Designing a minibinder against a Myxococcota ferritin

How can a small helical protein cover an exposed hydrophobic patch while accommodating the polar and charged groups beside it? This is the problem posed by a mostly helical site on a ferritin from Myxococcota. All structures and binding outcomes here come from computation, and none has been measured.

Target sequence: MDQLAFTDESVGFDGLIDDDSIEQLKSFCRGEIAAVETYRQAIAATNEEWLAQELQRNLASHEARVTMLRRRIEELGGDPPASSGPWGAFAKVVEGTAVAIGGPKAALSALVEGEDHGLKDYRDDLEELDCESHVLVRDVILPQQVSTLRTLADLKRLVA

Starting binder: GVPALKRKADELFEILKREIPPNAARVFKEFAEKARGFFEDLQAENAGQHEEDFDIMFDLTERIINYLNKVIASL

Predicted structure:
């Protein structure tokens, strides 16, 4: 009776936005897959073990986010993306070219741009989500995005 | 090398034209503009070096932005 608008087991409010939520979660998931792919490019290009270890921690954070987003999409009845799509294809060309031209510093700078873009996407678009997905992004994924951006910006300063 | 980058850029542009839905055009245009700015800054730090790589990336971003402007204009 007093289970009003905020229980995950409610069928009312959440059911009205599930299709929009699925598509937004897929968009976030493609972005995280692109982050995974571009971090792998940067790691492959670094010769310094300490830097590779820090980048692998950030990579692992993005991999965990891919897993969380895929699982949530499946819970809503959607089909998770298998690839990063056109975003990932473009991002990989940008990162690979940055690596080839400017070495580790440029590679990190391009990754920072990607992290900035991802943070903006989460902040701008989390309101498109159903209630349970909104909590997942707000309380778990968004803090991880802030952390990987902050860590990466610090690493970029150390490589200068 | 450089010939491989040119082929990748040409192929990428065709993929983007095929796969970007019109309602995502504004977001992708912003991404392409940021990438162009990134390479402008990188070119300034590497003046006279890697000219063919830069030409390819500027051409790619310009083609993407011009295409997406047309898509946006028809919304």
């Amino acid at each position: 009776m007093d289970q009003l608008a905020f229980t995950d087991e409610s069928v009312g409010f959440d059911g009205l936005i599930d299709d929009d939520s699925i598509e937004q979660l897929k968009s976030f998931c493609r972005g995280e897959i692109a982050a995974v792919e571009t971090y792998r490019q940067a790691i492959a290009a670094t010769n310094e073990e300490w830097l590779a270890q820090e980048l692998q921690r950030n990579l692992a954070s993005h991999e965990a986010r891919v897993t969380m987003l895929r699982r949530r999409i499946e819970e809503l009845g959607g089909d998770p993306p298998a690839s990063s799509g056109p975003w990932g294809a473009f991002a990989k060309v940008v990162e690979g070219t940055a690596v080839a031209i400017g070495g580790p510093k440029a590679a990190l700078s391009a990754l920072v741009e990607g992290e900035d873009h991802g943070l903006k996407d989460y902040r701008d678009d989390l309101e498109e989500l159903d209630c349970e997905s909104h909590v997942l992004v707000r309380d778990v994924i968004l803090p991880q995005q802030v952390s990987t951006l902050r860590t990466l910006a610090d690493l970029k300063r150390l490589v200068a | 090398g450089v010939p491989a980058l040119k082929r990748k850029a040409d192929e990428l542009f065709e993929i983007l034209k095929r796969e970007i839905p019109p309602n995502a055009a504004r977001v992708f245009k912003e991404f392409a503009e940021k990438a162009r700015g990134f390479f402008e800054d990188l070119q300034a730090e590497n003046a006279g070096q890697h000219e063919e790589d830069f030409d390819i990336m500027f051409d790619l971003t310009e083609r993407i932005i011009n295409y997406l402007n047309k898509v946006i204009a028809s919304l």

Initially, the binder's first helix lies by target Pro86 and Ala89, its second runs from target Trp87 to Ala106, and its third from target Ile101 to Phe90. Residues numbered up to 75 are the binder's unless stated otherwise, and higher numbers are the target's. Each trial modifies the running best, and its mutations carry forward only if it ranks higher.

1. What does F28P+L60A do to the starting design? Predicted affinity decreases sharply. Phe28 in helix 2 rests against target Pro86, Trp87 and Phe90, while Leu60 in helix 3 only grazes Phe90. The variant has no reliable bound structure. Proline removes an aromatic ring and may distort the helix, though its effect cannot be separated from the alanine's.

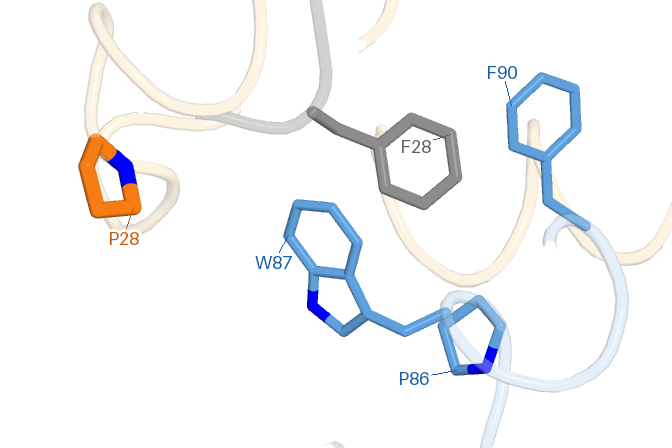
F28P is overlaid on the earlier pose near Pro86, Trp87 and Phe90, with the old side chain gray, the new one orange and target residues blue. Here and below, any dashes link polar atoms that lie close in one sampled model; the discussion ignores those that don't recur across predictions.

2. How does E19D+F39L fare? It ranks lower. Glu19 in helix 1 touches target Pro86, and Phe39 in helix 2 meets Val94 and Thr97. Both replacements are smaller and may fall short of these partners, but the variant's placement is too uncertain to tell.

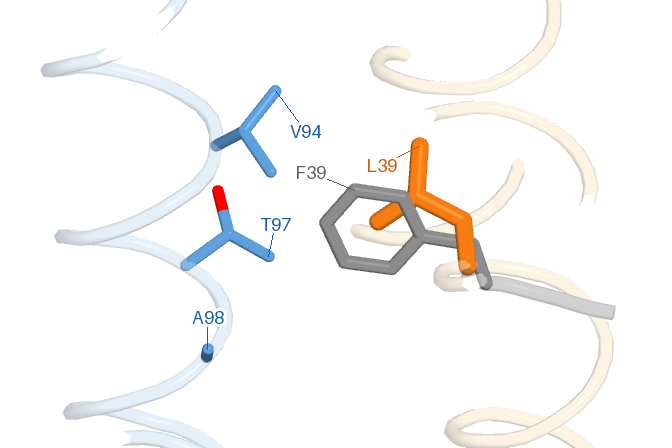
F39L is shown with target Val94, Thr97 and Ala98.

3. What follows from F31Y? The ranking is essentially unchanged. Phe31 in helix 2 contacts target Trp87, Phe90 and His117. Tyrosine adds a hydrogen bond to His117 but loses Phe90, perhaps an even exchange. Phenylalanine stays.

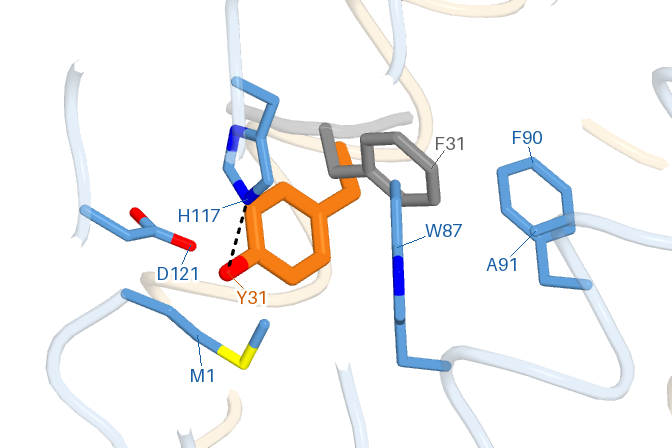
F31Y appears among target residues including Trp87, Phe90 and His117.

4. Where does L42M leave the design? It is expected to be a weaker binder. Leu42 in helix 2 sits against target Ile101 and Ala106. Methionine gives no dependable pose, and its longer, more flexible chain may suit this small hydrophobic patch less well.

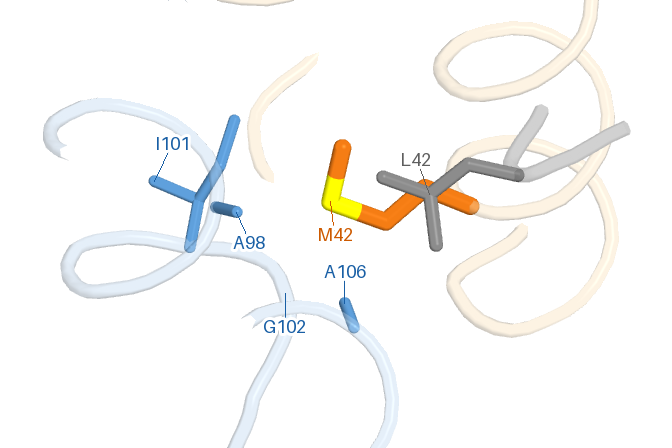
L42M is drawn beside target Ala98, Ile101 and Ala106.

5. How does F31V+F39Q compare? It is inferior by the score, and its position on the target is unresolved. Helix 2 gives up the rings that cover target Trp87, Phe90 and His117 from position 31 and Val94 and Thr97 from position 39. Lost hydrophobic surface at either could be responsible.

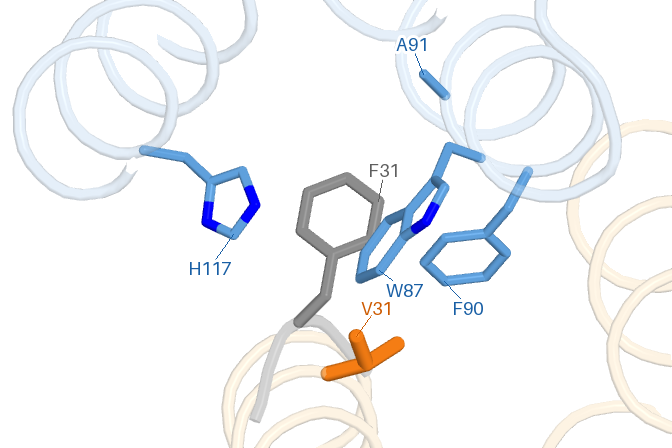
F31V is laid onto the earlier pose by target Trp87, Phe90 and His117.

6. What happens with V27S+H50F? Predicted affinity increases, making this the running best. Val27 in helix 2 has no consistent partner, whereas serine hydrogen-bonds to target His117 and Asp121. Loop residue Phe50 meets Ile101 as histidine did, but with a less polar ring. Elsewhere, Ala32 gains contact with target Phe90, Phe38 with Ala106, and Met57 with Val94. Either mutation, or both, may supply the benefit.

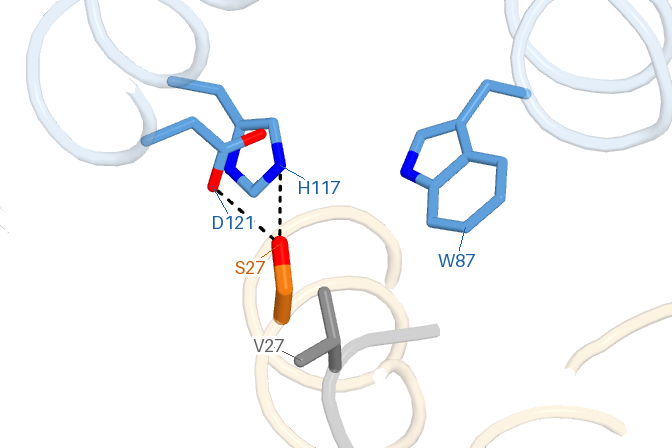
V27S is shown with target Trp87, His117 and Asp121.

7. What is the effect of F50Y+E51D? The variant ranks lower. The loop's ring still touches target Ile101, and neither acid at position 51 in helix 3 steadily engages the target. The contacts leave this result unexplained.

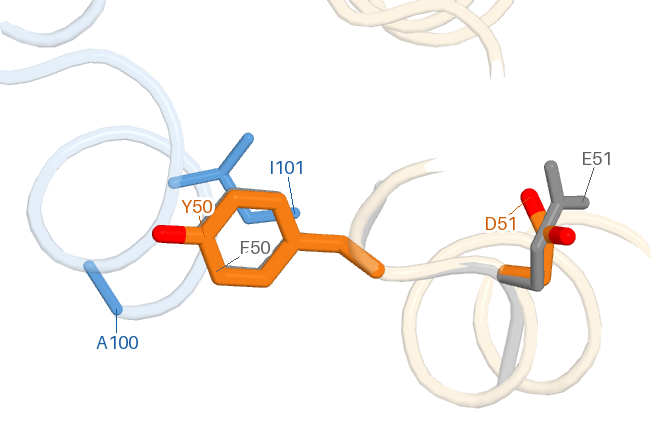
F50Y+E51D is drawn with target Ala100 and Ile101.

8. How does A32W perform? It is far inferior by the score. Ala32 in helix 2 lies against target Phe90, and the tryptophan variant cannot be placed reliably. There is probably too little room for an indole where a methyl group sits.

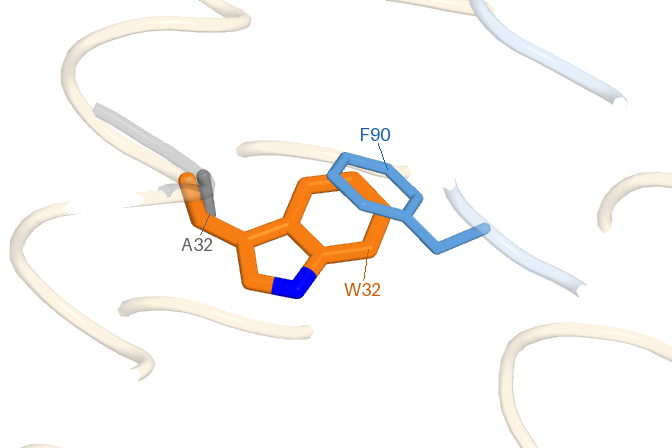
A32W is superimposed on the earlier pose beside target Phe90.

9. What does A32M do? Predicted affinity decreases. Methionine keeps alanine's contact with target Phe90, but Phe28 loses Pro86 and Phe90, and loop residue Ile20 loses Pro86. Together with the tryptophan result, this suggests that bulk here lifts other side chains off the target.

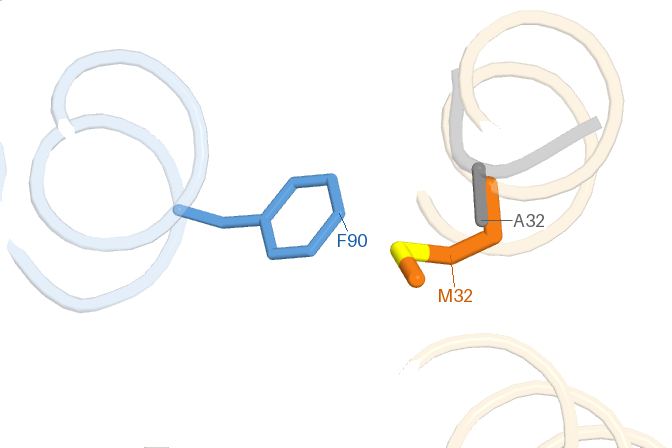
A32M appears next to target Phe90.

10. Where does F38L+F50D rank? Lower than the running best. Phe38 in helix 2 spans target Ala98, Ala106, Ser109, Ala110 and Glu113, whereas leucine reaches only Ser109 and Ala110. Asp50 keeps the loop's Ile101 contact but sets a charge against hydrocarbon. Leu42, Met57 and Thr61 also lose some packing. Both mutations plausibly contribute.

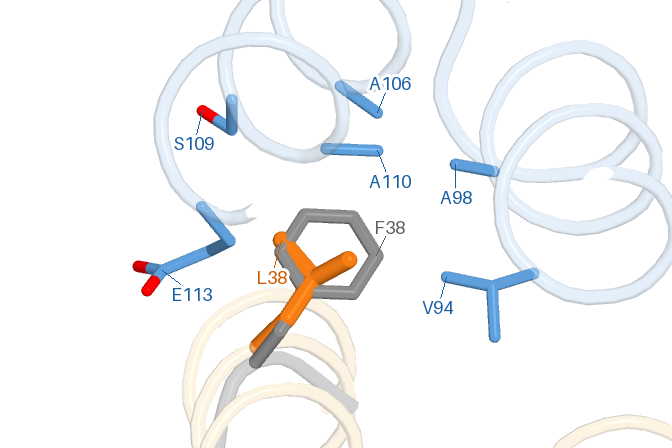
F38L is shown among target residues including Ala98, Ser109, Ala110 and Glu113.

11. What about E19D alone? The model expects a weaker binder. Aspartate touches target Pro86 just as glutamate does, so local contacts offer little explanation. Binder Glu30 now lies near target Asp124, a possible source of repulsion.

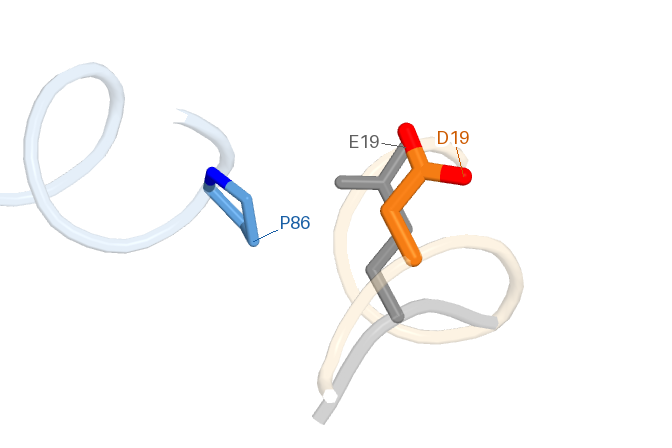
E19D is drawn beside target Pro86.

12. How does L42H fare? It ranks far lower. Leucine's packing with target Ile101 and Ala106 gives way to an uncertain pose. A polar imidazole probably matches these nonpolar partners poorly, and the methionine result suggests that shape matters too.

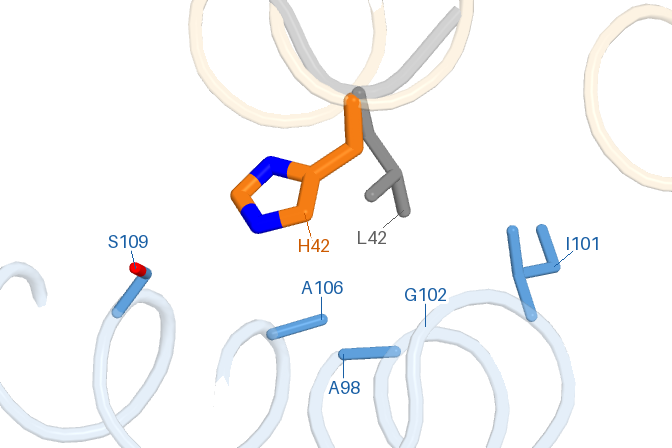
L42H is overlaid on the earlier pose near target Ala98, Ile101 and Ala106.

13. What comes of M57Q? Predicted affinity decreases steeply. Met57 in helix 3 lies across target Val93, Val94 and Thr97, and no trustworthy pose emerges with glutamine. Although similar in length, glutamine carries an amide that is likely costly to bury against valines.

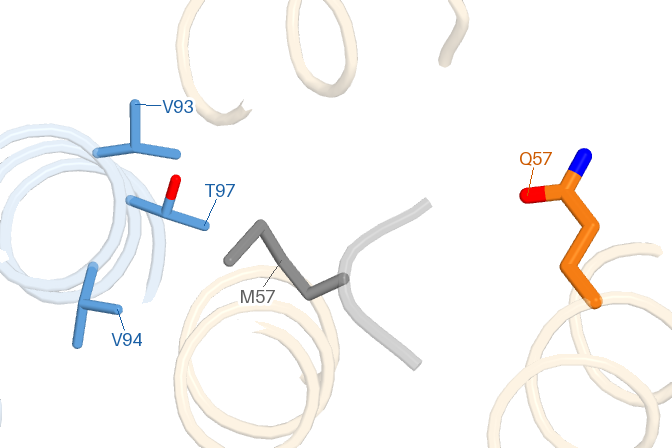
M57Q is laid onto the earlier pose with target Val93, Val94 and Thr97.

14. How does A35I+F54Y compare? It is superior by the score and becomes the running best. Ala35 in helix 2 touches only target Phe90, while isoleucine also reaches Val94 and Glu113. Tyr54 in helix 3 retains phenylalanine's contact with Ile101. Binder Ser27, Phe31 and Lys34 gain packing, while Leu16 and Ile20 leave Pro86 and Phe38 leaves Ala106. Better filling at position 35 is a plausible cause, but neither mutation is tested alone.

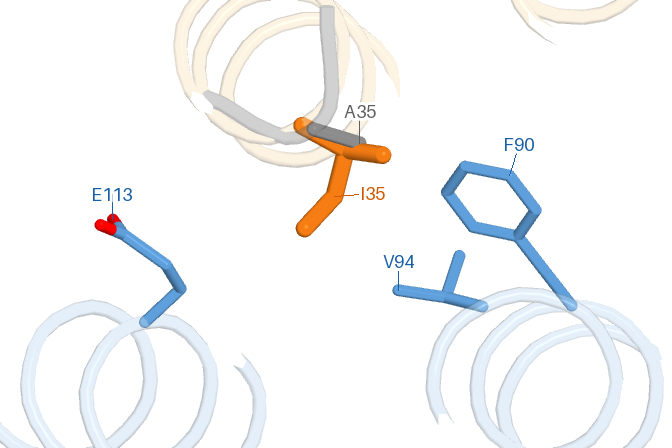
A35I appears with target Phe90, Val94 and Glu113.

15. What does A24E do? Predicted affinity increases greatly, and the mutation joins the running best. Ala24 in helix 2 only brushes target Trp87. Glutamate forms a salt bridge with target Arg30 and hydrogen bonds with target Ser27 and Trp87, partners that probably repay the cost of taking its carboxylate out of water. Leu16 and Ile20 return to Pro86 as Glu19 leaves it.

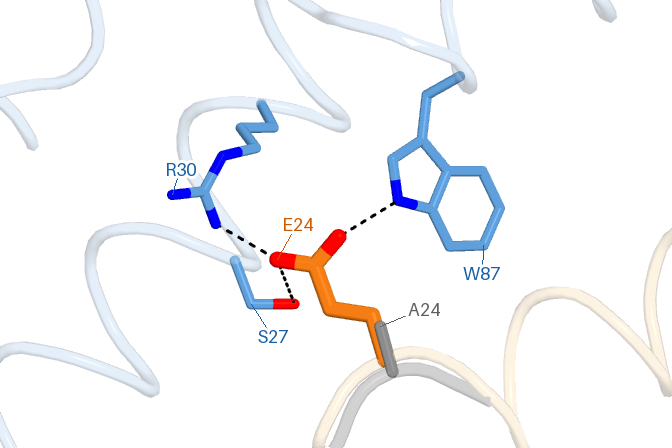
A24E is shown with target Ser27, Arg30 and Trp87.

16. What is the result of I35L? The design ranks far lower. Leucine keeps isoleucine's contacts with target Phe90 and Val94 and also touches Glu113. Elsewhere, Ile15 and Leu60 lose packing while Leu12 and Glu19 gain some. These shifts hardly explain so large a drop, though isoleucine's branch near the backbone may fit more snugly.

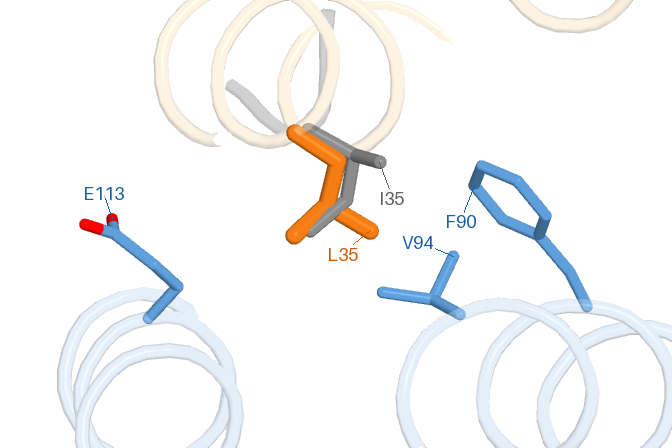
I35L is drawn beside target Phe90, Val94 and Glu113.

17. How does F28Y+A32M perform? It is expected to be a much weaker binder, with no settled pose. Tyrosine adds a hydroxyl where Phe28 meets target Pro86, Trp87 and Phe90, and methionine adds bulk where Ala32 meets Phe90. A32M alone is unfavorable in an earlier design, so tyrosine's share is uncertain.

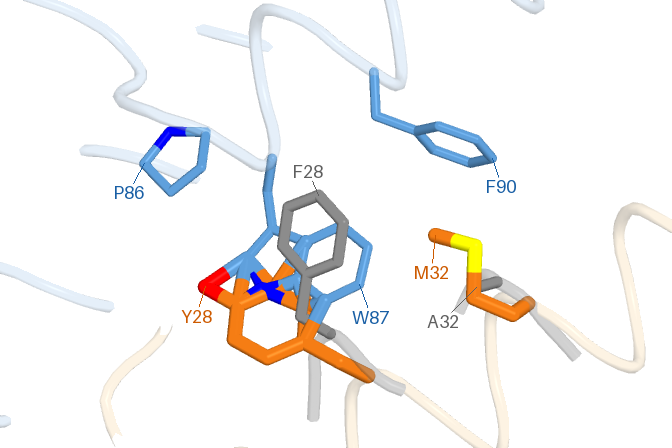
F28Y+A32M appears with target Pro86, Trp87 and Phe90.

18. What follows from I15Y+L60M? Predicted affinity stays about level, so neither mutation is kept. Ile15 in helix 1 touches target Pro86, and tyrosine adds Gly85 and Ala89. In helix 3, methionine adds Val93 to Leu60's contact with Phe90. Helix 1 gains further packing, while Ala32 loses Phe90. Broader contact evidently need not raise the ranking.

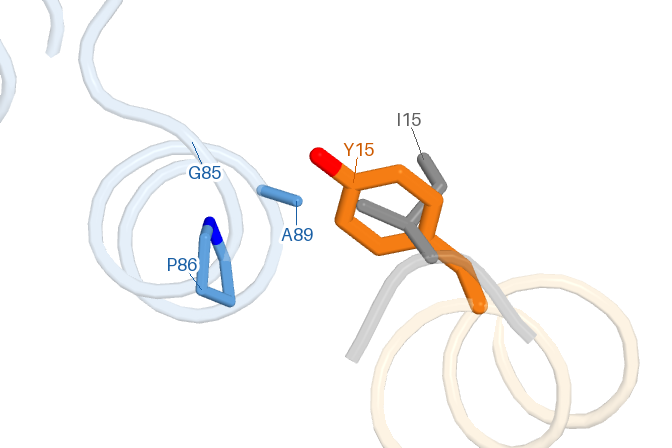
I15Y is shown with target Gly85, Pro86 and Ala89.

The best design overall, from trial 15, carries A24E+V27S+A35I+H50F+F54Y. It ranks far higher than the start, and its interface is predicted with confidence.

Final binder: GVPALKRKADELFEILKREIPPNEARSFKEFAEKIRGFFEDLQAENAGQFEEDYDIMFDLTERIINYLNKVIASL

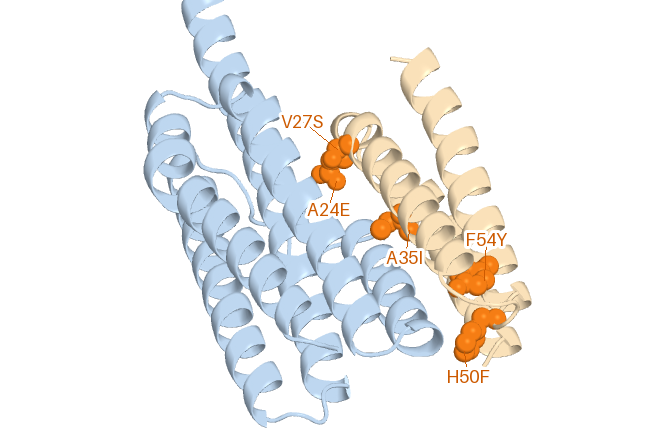
The final complex has the target in pale blue and the binder in pale orange, with side chains that differ from the start as orange spheres.

What, then, does this target want from a binder? The predictions favor a closely fitted hydrophobic face built mainly on helix 2. Aromatic Phe28 and Phe31 cover target Trp87 and Phe90, small Ala32 leaves room for Phe90, and β-branched Ile35 spans Phe90 and Val94. Phe38, Phe39 and Met57 extend the nonpolar cover, while Leu42 and rings at positions 50 and 54 gather around target Ile101.

At the polar edge, the clearest gain comes from Glu24 facing target Ser27, Arg30 and Trp87. Binder Ser27 offers a small hydrogen-bonding group to His117 and Asp121, although its contribution is not isolated. Binder Glu30 pairs with target Lys120, and Lys34 with Glu113 and Asp116, in salt bridges that no trial tests.

The predictions disfavor bulk at position 32, leucine at 35, methionine or histidine at 42, glutamine at 57 and aspartate at 19. Paired mutations also argue, less directly, against replacing the phenylalanines at 28, 38, 39 and 50.